The target is a tetratricopeptide repeat family protein from Piscirickettsia salmonis.

Target sequence: MPKKIFVFDIDETLLTCPAFHDGLSIINDVPREVSHFCVYGESYEPSYTINREKIAVLMQAILSNNDEIAFVTAGNCSKQEIQFFCGVEYGINLPEDFCFYNKAQYKVYNLREIAAKYNAQYEDVILIDNCKCHTQSASRSGFSAIRADTNNIPLNNDPYDVSST

Starting minibinder: MIKTDLDEEDMEELFEILLKSLLKNEEYKNAKKSGASKKEIYKIILKHAKKFKKQQKKQGIEISAGELRYLFNRLKKELQ

The predicted pose of the binder on its target:
Amino acid sequence: MPKKIFVFDIDETLLTCPAFHDGLSIINDVPREVSHFCVYGESYEPSYTINREKIAVLMQAILSNNDEIAFVTAGNCSKQEIQFFCGVEYGINLPEDFCFYNKAQYKVYNLREIAAKYNAQYEDVILIDNCKCHTQSASRSGFSAIRADTNNIPLNNDPYDVSST
Amino acid sequence: MIKTDLDEEDMEELFEILLKSLLKNEEYKNAKKSGASKKEIYKIILKHAKKFKKQQKKQGIEISAGELRYLFNRLKKELQ
């Protein structure tokens, strides 16, 4: 089985910030007990973890299968901040050399760099992102993509079967 | 009819419109001229982006929280 690289978006995929919402429907669907996690530096609005249990199960499965976790965010989160966040929220210890890109504009450029690093076929690089513009761009470039939002990460299926649903 | 779930072309078009309107926003221009802190500038940009979202909704375009956050982050990068 070829190695798979799961590439996570952060904003509104792993964390939600109420300042960007009109109503409370997203907030009402996410447990309010989730600890406030303020990404250091330029985070001026509180954010809350979403889909914590589902993402933890997925990330633990990825690591136990010797596949890779990477991140591509348009935001300002640092590599150290997301590493700490994943330890606290998901109970995982990311490998020291995990791929991390912040301040991304066109995520396909970062996905190509990730594929090159791992000598991976594009179909084995899987973007998980809440925005259609990013998943569509990734798919058009030959990468795999999963649309994620507060309620739609498909964790009731085999986490490595991203070709359907 | 309300357009949702915006694609790549939609988002590029909206970003260009949003950026142009921000550069003409008097509160933003005055804050830059006066040397306002990064925190104050980001609050103005966020306020502008939220107003833009409401304006687009009146035009039949619903921008999601994730889409708005992406546009906000692009503005931050473009404007420092």

All structures and binding outcomes here are computer predictions, not measurements.

## Trial 1: R69H

In the binder's helix 4, R69 formed salt bridges with the target's D11 and E12 and rested against its F20. With R69H, the design was predicted to bind more tightly and became the parent sequence.

The histidine stayed against target D11 and F20 but gave up the salt bridges. A compact ring may fit this spot better than a long, charged arginine, even beside acidic residues.

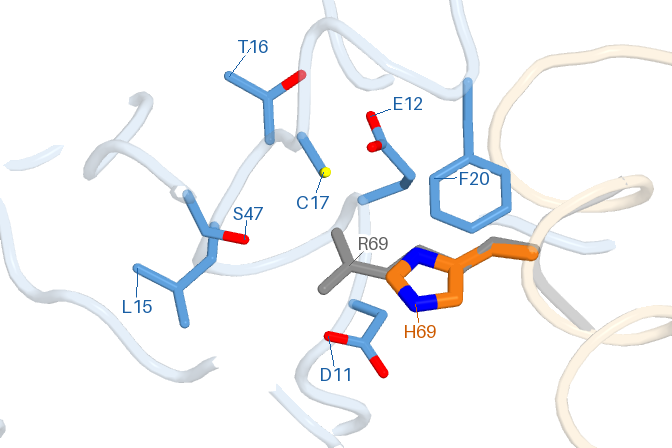
R69H beside target D11, E12 and F20, with the old side chain gray, the new one orange and target residues blue. Only one of the repeated predictions is pictured each time, with dashes for its possible hydrogen bonds; the text goes by what most predictions agree on, which may be fewer bonds.

## Trial 2: E26P/A65P/K77N

The binder's E26, in helix 2, had no lasting target contact. In helix 4, A65 touched target E12, F20 and H21, while K77 hydrogen-bonded to the backbone of target K103. Predicted binding tightened with E26P/A65P/K77N, and all three replacements were carried forward.

P26 remained off the interface, P65 lay against target F20 and H21, and N77 hydrogen-bonded to the backbone of target A74 while touching K103. Proline may have stiffened the start of helix 4, but no single replacement could be credited.

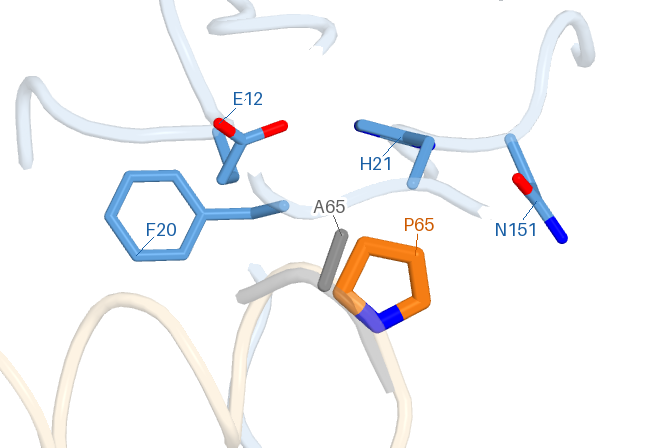
A65P near target E12, F20 and H21.

## Trial 3: Y70V/R74Y/N77S

Along binder helix 4, Y70 touched target A74 and H134, R74 leaned on Q105, and N77 met A74 and K103. Y70V/R74Y/N77S was predicted to bind about as well as the parent sequence and was set aside.

V70 held only target H134, and S77 merely grazed the surface. Y74, however, reached target A74 and hydrogen-bonded to H134 and the Q105 backbone. Gains and losses may have cancelled.

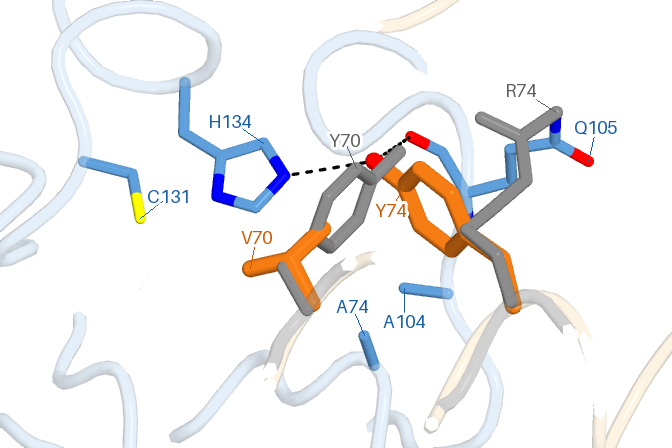
R74Y and Y70V near target A74, Q105 and H134.

## Trial 4: D5G/E12D/K39R

The binder's loop residue D5 touched target K132 and formed a salt bridge with R147. Its E12, in helix 1, brushed target Y106, and K39, in helix 3, lay on Y44. D5G/E12D/K39R left predicted binding essentially unchanged, so the parent sequence stayed.

G5 traded the salt bridge for a backbone hydrogen bond to target K132. D12 hydrogen-bonded to target Y106, possibly offsetting that loss, and R39 kept the Y44 contact.

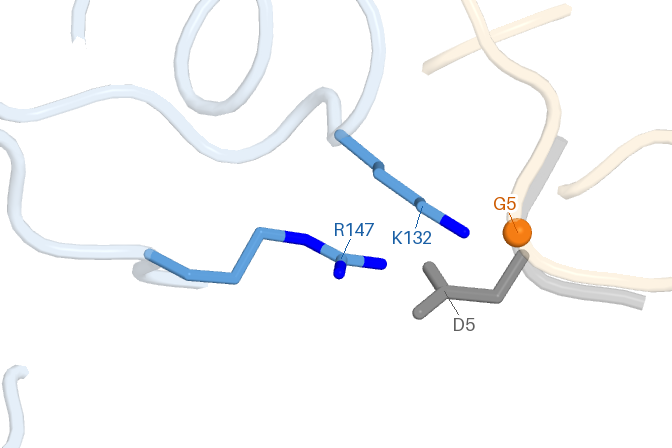
D5G beside target K132 and R147.

## Trial 5: D5Y/D7T/Y70S

Binder D5 paired with target R147, nearby D7 skimmed C133 and Q136, and Y70 sat against A74 and H134. The D5Y/D7T/Y70S design was predicted to bind more weakly and was dropped.

Y5 touched target K132 and Q136, while T7 and S70 made only faint contact. The salt bridges to target R147 and R140, the latter from binder E9, both disappeared. Poorer charge pairing was one plausible cause.

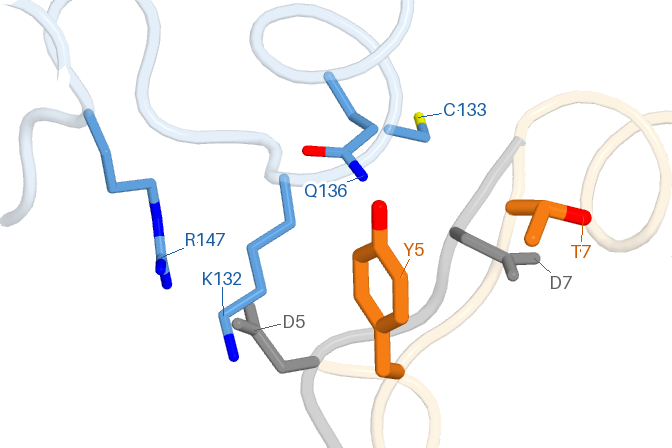
D5Y and D7T near target K132, C133, Q136 and R147.

## Trial 6: E8D/L68A/N77D

In binder helix 1, E8 loosely bordered target Y106, C133 and R140. In helix 4, L68 covered target F20 and N77 bonded to the A74 backbone. Weaker binding was predicted for E8D/L68A/N77D, and it was not kept.

D8 formed a salt bridge with target R140, but binder E9 lost its own. A68 hardly reached target F20, and D77 lacked the backbone hydrogen bond. Any of these losses could have contributed.

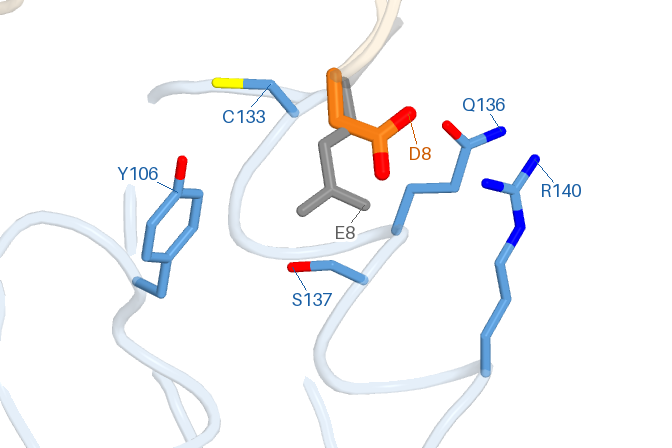
E8D among target Y106, C133, Q136 and R140.

## Trial 7: P65F/E67A/H69K

In binder helix 4, P65 touched target F20 and H21, E67 grazed C131, and H69 nestled against D11, E12 and F20. With P65F/E67A/H69K, the design was predicted to bind far more weakly and was discarded.

No reliable bound arrangement emerged, so contacts could not explain the result. Bulk at 65 or the return of a long, positive side chain at 69 may have disturbed the fit around target F20.

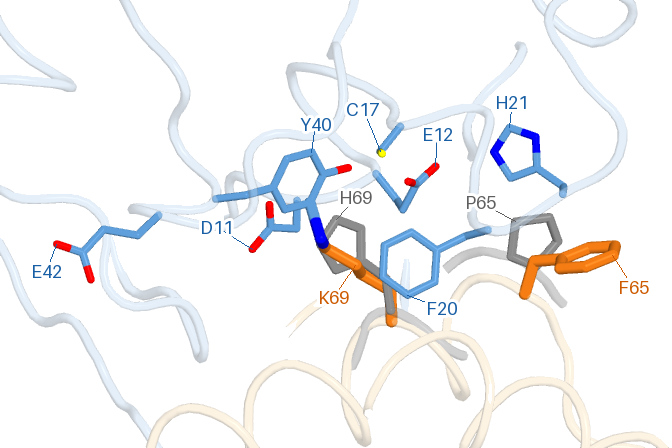
H69K and P65F near target D11, E12, F20 and H21.

## Trial 8: E8M/E12D/I45Q

The binder's E8 and E12 both skimmed target Y106, with E8 also near C133, while I45 in helix 3 had no persistent target contact. E8M/E12D/I45Q was predicted to bind more tightly and became the new parent sequence.

M8 settled against target Y106 and C133, D12 hydrogen-bonded to Y106, and Q45 stayed off the interface. Methionine's flexible, nonpolar chain plausibly suited this aromatic and sulfur-containing patch. Still, none of the three was tested alone, and E12D had brought no net gain in trial 4's combination.

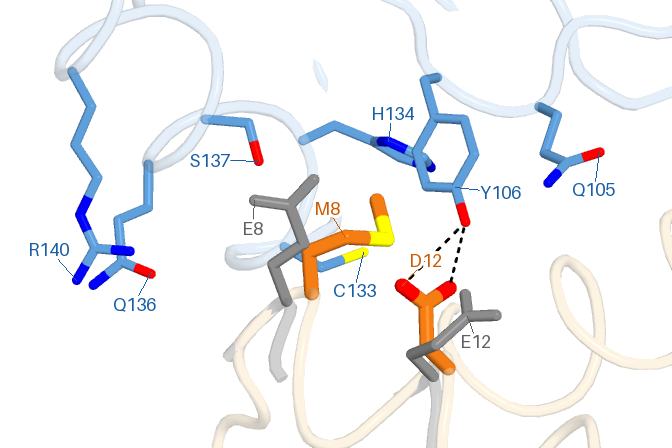
E8M and E12D near target Y106, C133 and R140.

## Trial 9: D5Y/Y42M/E67W

Binder D5 engaged target K132 and R147, Y42 in helix 3 spanned target S43, Y44 and E45, and E67 lightly touched C131. Predicted binding was much weaker with D5Y/Y42M/E67W, and the parent sequence stood.

The binder sat differently on the target. Y5 and W67 both pressed against target C133, which lost its contacts with binder L6, M8 and M11, while M42 retained only target Y44. The large rings may have crowded out the binder's existing hold on C133.

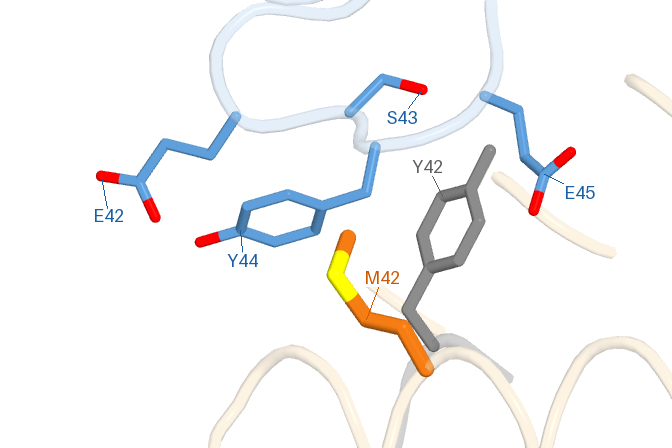
Y42M beside target S43, Y44 and E45.

## Trial 10: L6M/G66M/L68D

The binder's loop residue L6 shared a backbone hydrogen bond with target C133. In helix 4, G66 lay close to target E12, N130 and C131, and L68 covered F20. L6M/G66M/L68D was predicted to bind far more weakly and went no further.

The complex was too uncertain for contacts to be read. Methionine may not have fitted where glycine had been, and aspartate would be a poor partner for the nonpolar ring of target F20.

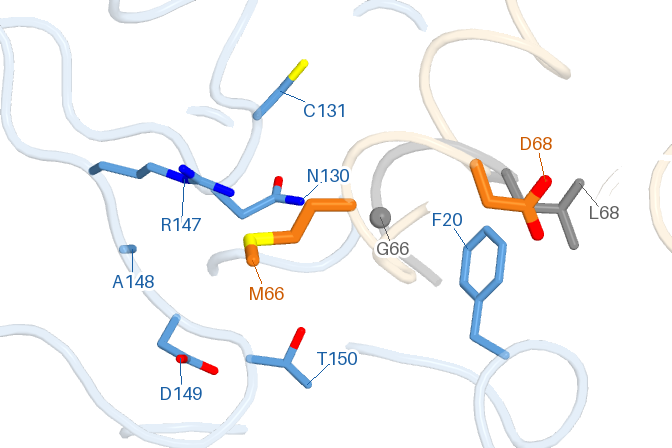
G66M and L68D near target F20, N130 and C131.

## Trial 11: E9P

Near the start of binder helix 1, E9 formed a salt bridge with target R140. E9P alone sharply weakened predicted binding and was rejected.

P9 made no stable target contact, and binder D5 also lost its hold on target K132 and R147. Proline removed the charge and probably altered the local backbone, which would explain why the damage reached the neighboring loop.

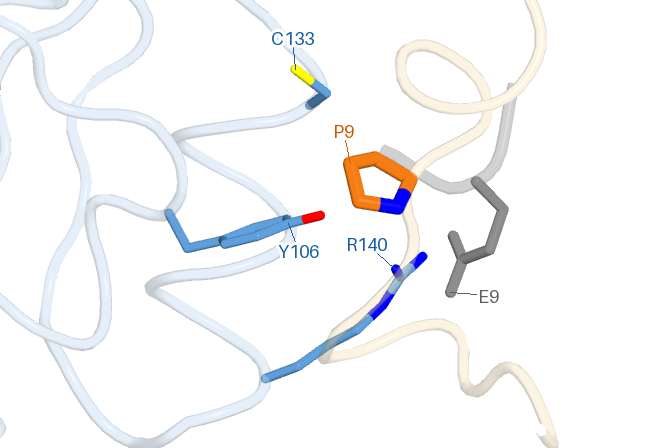
E9P near target Y106, C133 and R140.

## Trial 12: Y70D

Binder Y70 touched target A74 and H134 and hydrogen-bonded to the Q105 backbone. Y70D was predicted to bind about equally well, and tyrosine was retained.

D70 hydrogen-bonded to target H134, while binder R74 lost touch with target Q105. The aromatic ring seemed dispensable, perhaps because the new polar contact compensated.

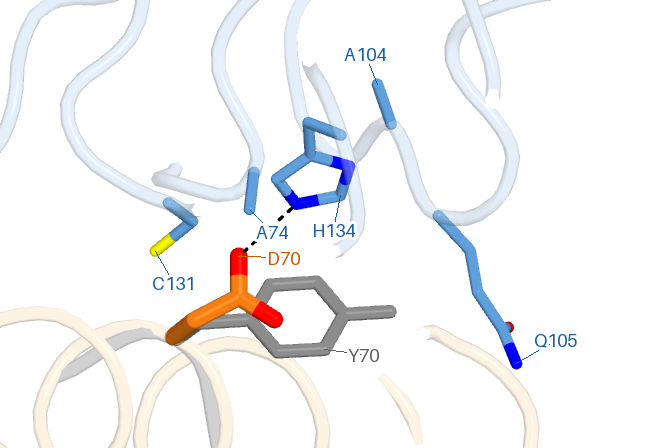
Y70D near target A74, Q105 and H134.

## Trial 13: K53H

K53, in binder helix 3, formed a salt bridge with target D22. Predicted binding hardly moved with K53H, which was not adopted.

H53 only brushed target D22. The salt bridge apparently added little, as is common for charge pairs exposed to water.

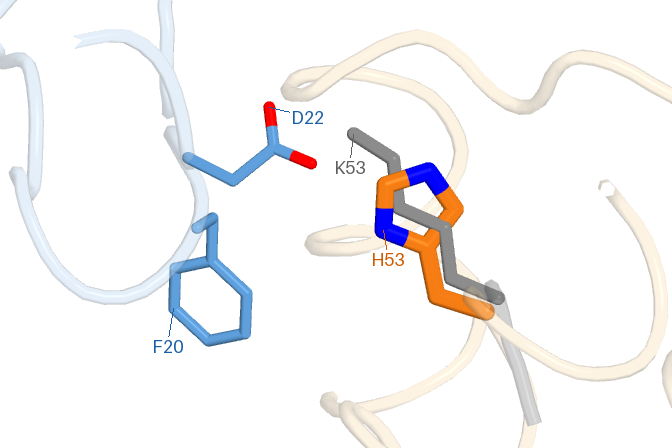
K53H beside target F20 and D22.

## Trial 14: Y42F

Binder Y42 lay across target S43, Y44 and E45. For Y42F, the prediction was about the same, and the parent sequence remained.

F42 preserved those contacts, and binder K43 gained a salt bridge with target E45. The tyrosine hydroxyl appeared unnecessary.

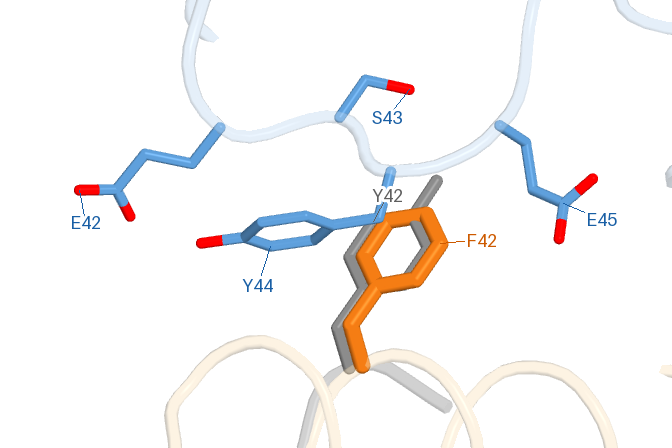
Y42F beside target S43, Y44 and E45.

## Trial 15: N73D

In binder helix 4, N73 hydrogen-bonded to target D11 and touched A74 and G75. N73D made no clear difference to predicted binding and was left out.

D73 kept its fit against target A74 and G75 but put a negative charge near D11, and binder H69 lost contact with target E12. Binder Y70 gained packing against target Q105, though the contacts did not fully explain this tolerance.

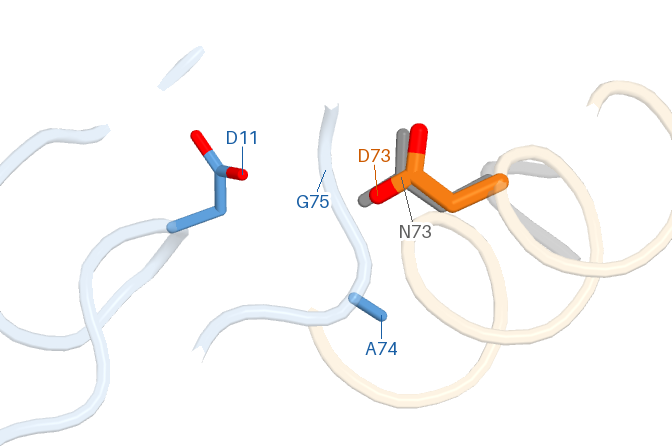
N73D beside target D11, A74 and G75.

## Trial 16: K76R

K76, also in binder helix 4, made glancing contact with target E42 and N76. K76R was predicted to bind much like the parent sequence and was not carried forward.

R76 formed a salt bridge with target E42. As in trial 13, such a pairing seemed to count for little.

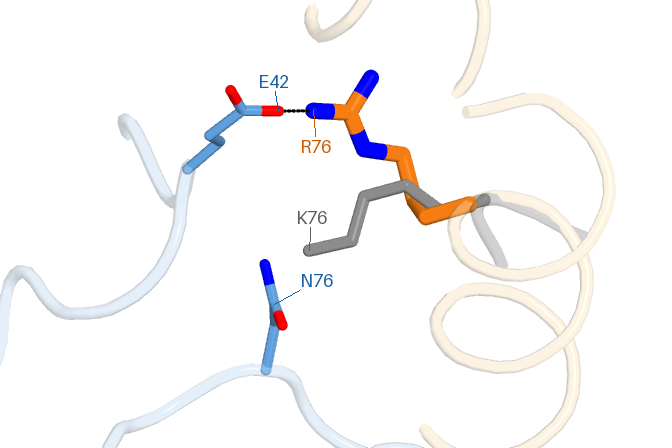
K76R near target E42 and N76.

## What this target wants from a binder

The best design came from trial 8 and carried E8M/E12D/E26P/I45Q/A65P/R69H/K77N. It was predicted to bind far more tightly than the starting design, with a confidently modelled interface.

Final sequence: MIKTDLDMEDMDELFEILLKSLLKNPEYKNAKKSGASKKEIYKIQLKHAKKFKKQQKKQGIEISPGELHYLFNRLKNELQ

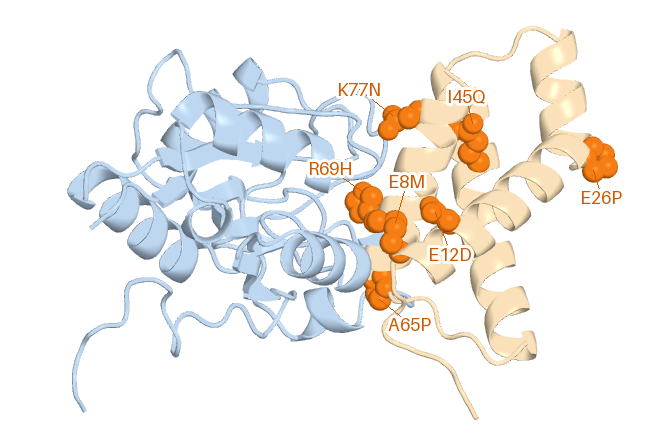
The final complex, with the target pale blue, the binder pale orange and side chains changed from the start as orange spheres.

Around target F20 and H21, the predictions favor nonpolar cover from binder L46, P65, L68 and F72, with histidine at 69 beside target D11 and E12. Further along helix 4, N73 and N77 supplied hydrogen bonds to target D11 and the A74 backbone.

On the target's Y106 and C133 patch, the predictions favor binder M8, M11 and D12, supported by the L6 backbone, with acidic E9 facing target R140. Binder D5 paired with target R147, although glycine was tolerated there in one combination. Only the preferences for histidine over arginine at 69 and glutamate over proline at 9 were isolated by single replacements.

The predictions argue most directly against proline at binder position 9. Less certainly, since these came in groups, they disfavor tyrosine at 5, bulky residues at 65 through 67, alanine or aspartate at 68, and lysine at 69. Positions 42, 53, 70, 73 and 76 tolerated the single replacements tried, and adding a salt bridge did not by itself improve predicted binding.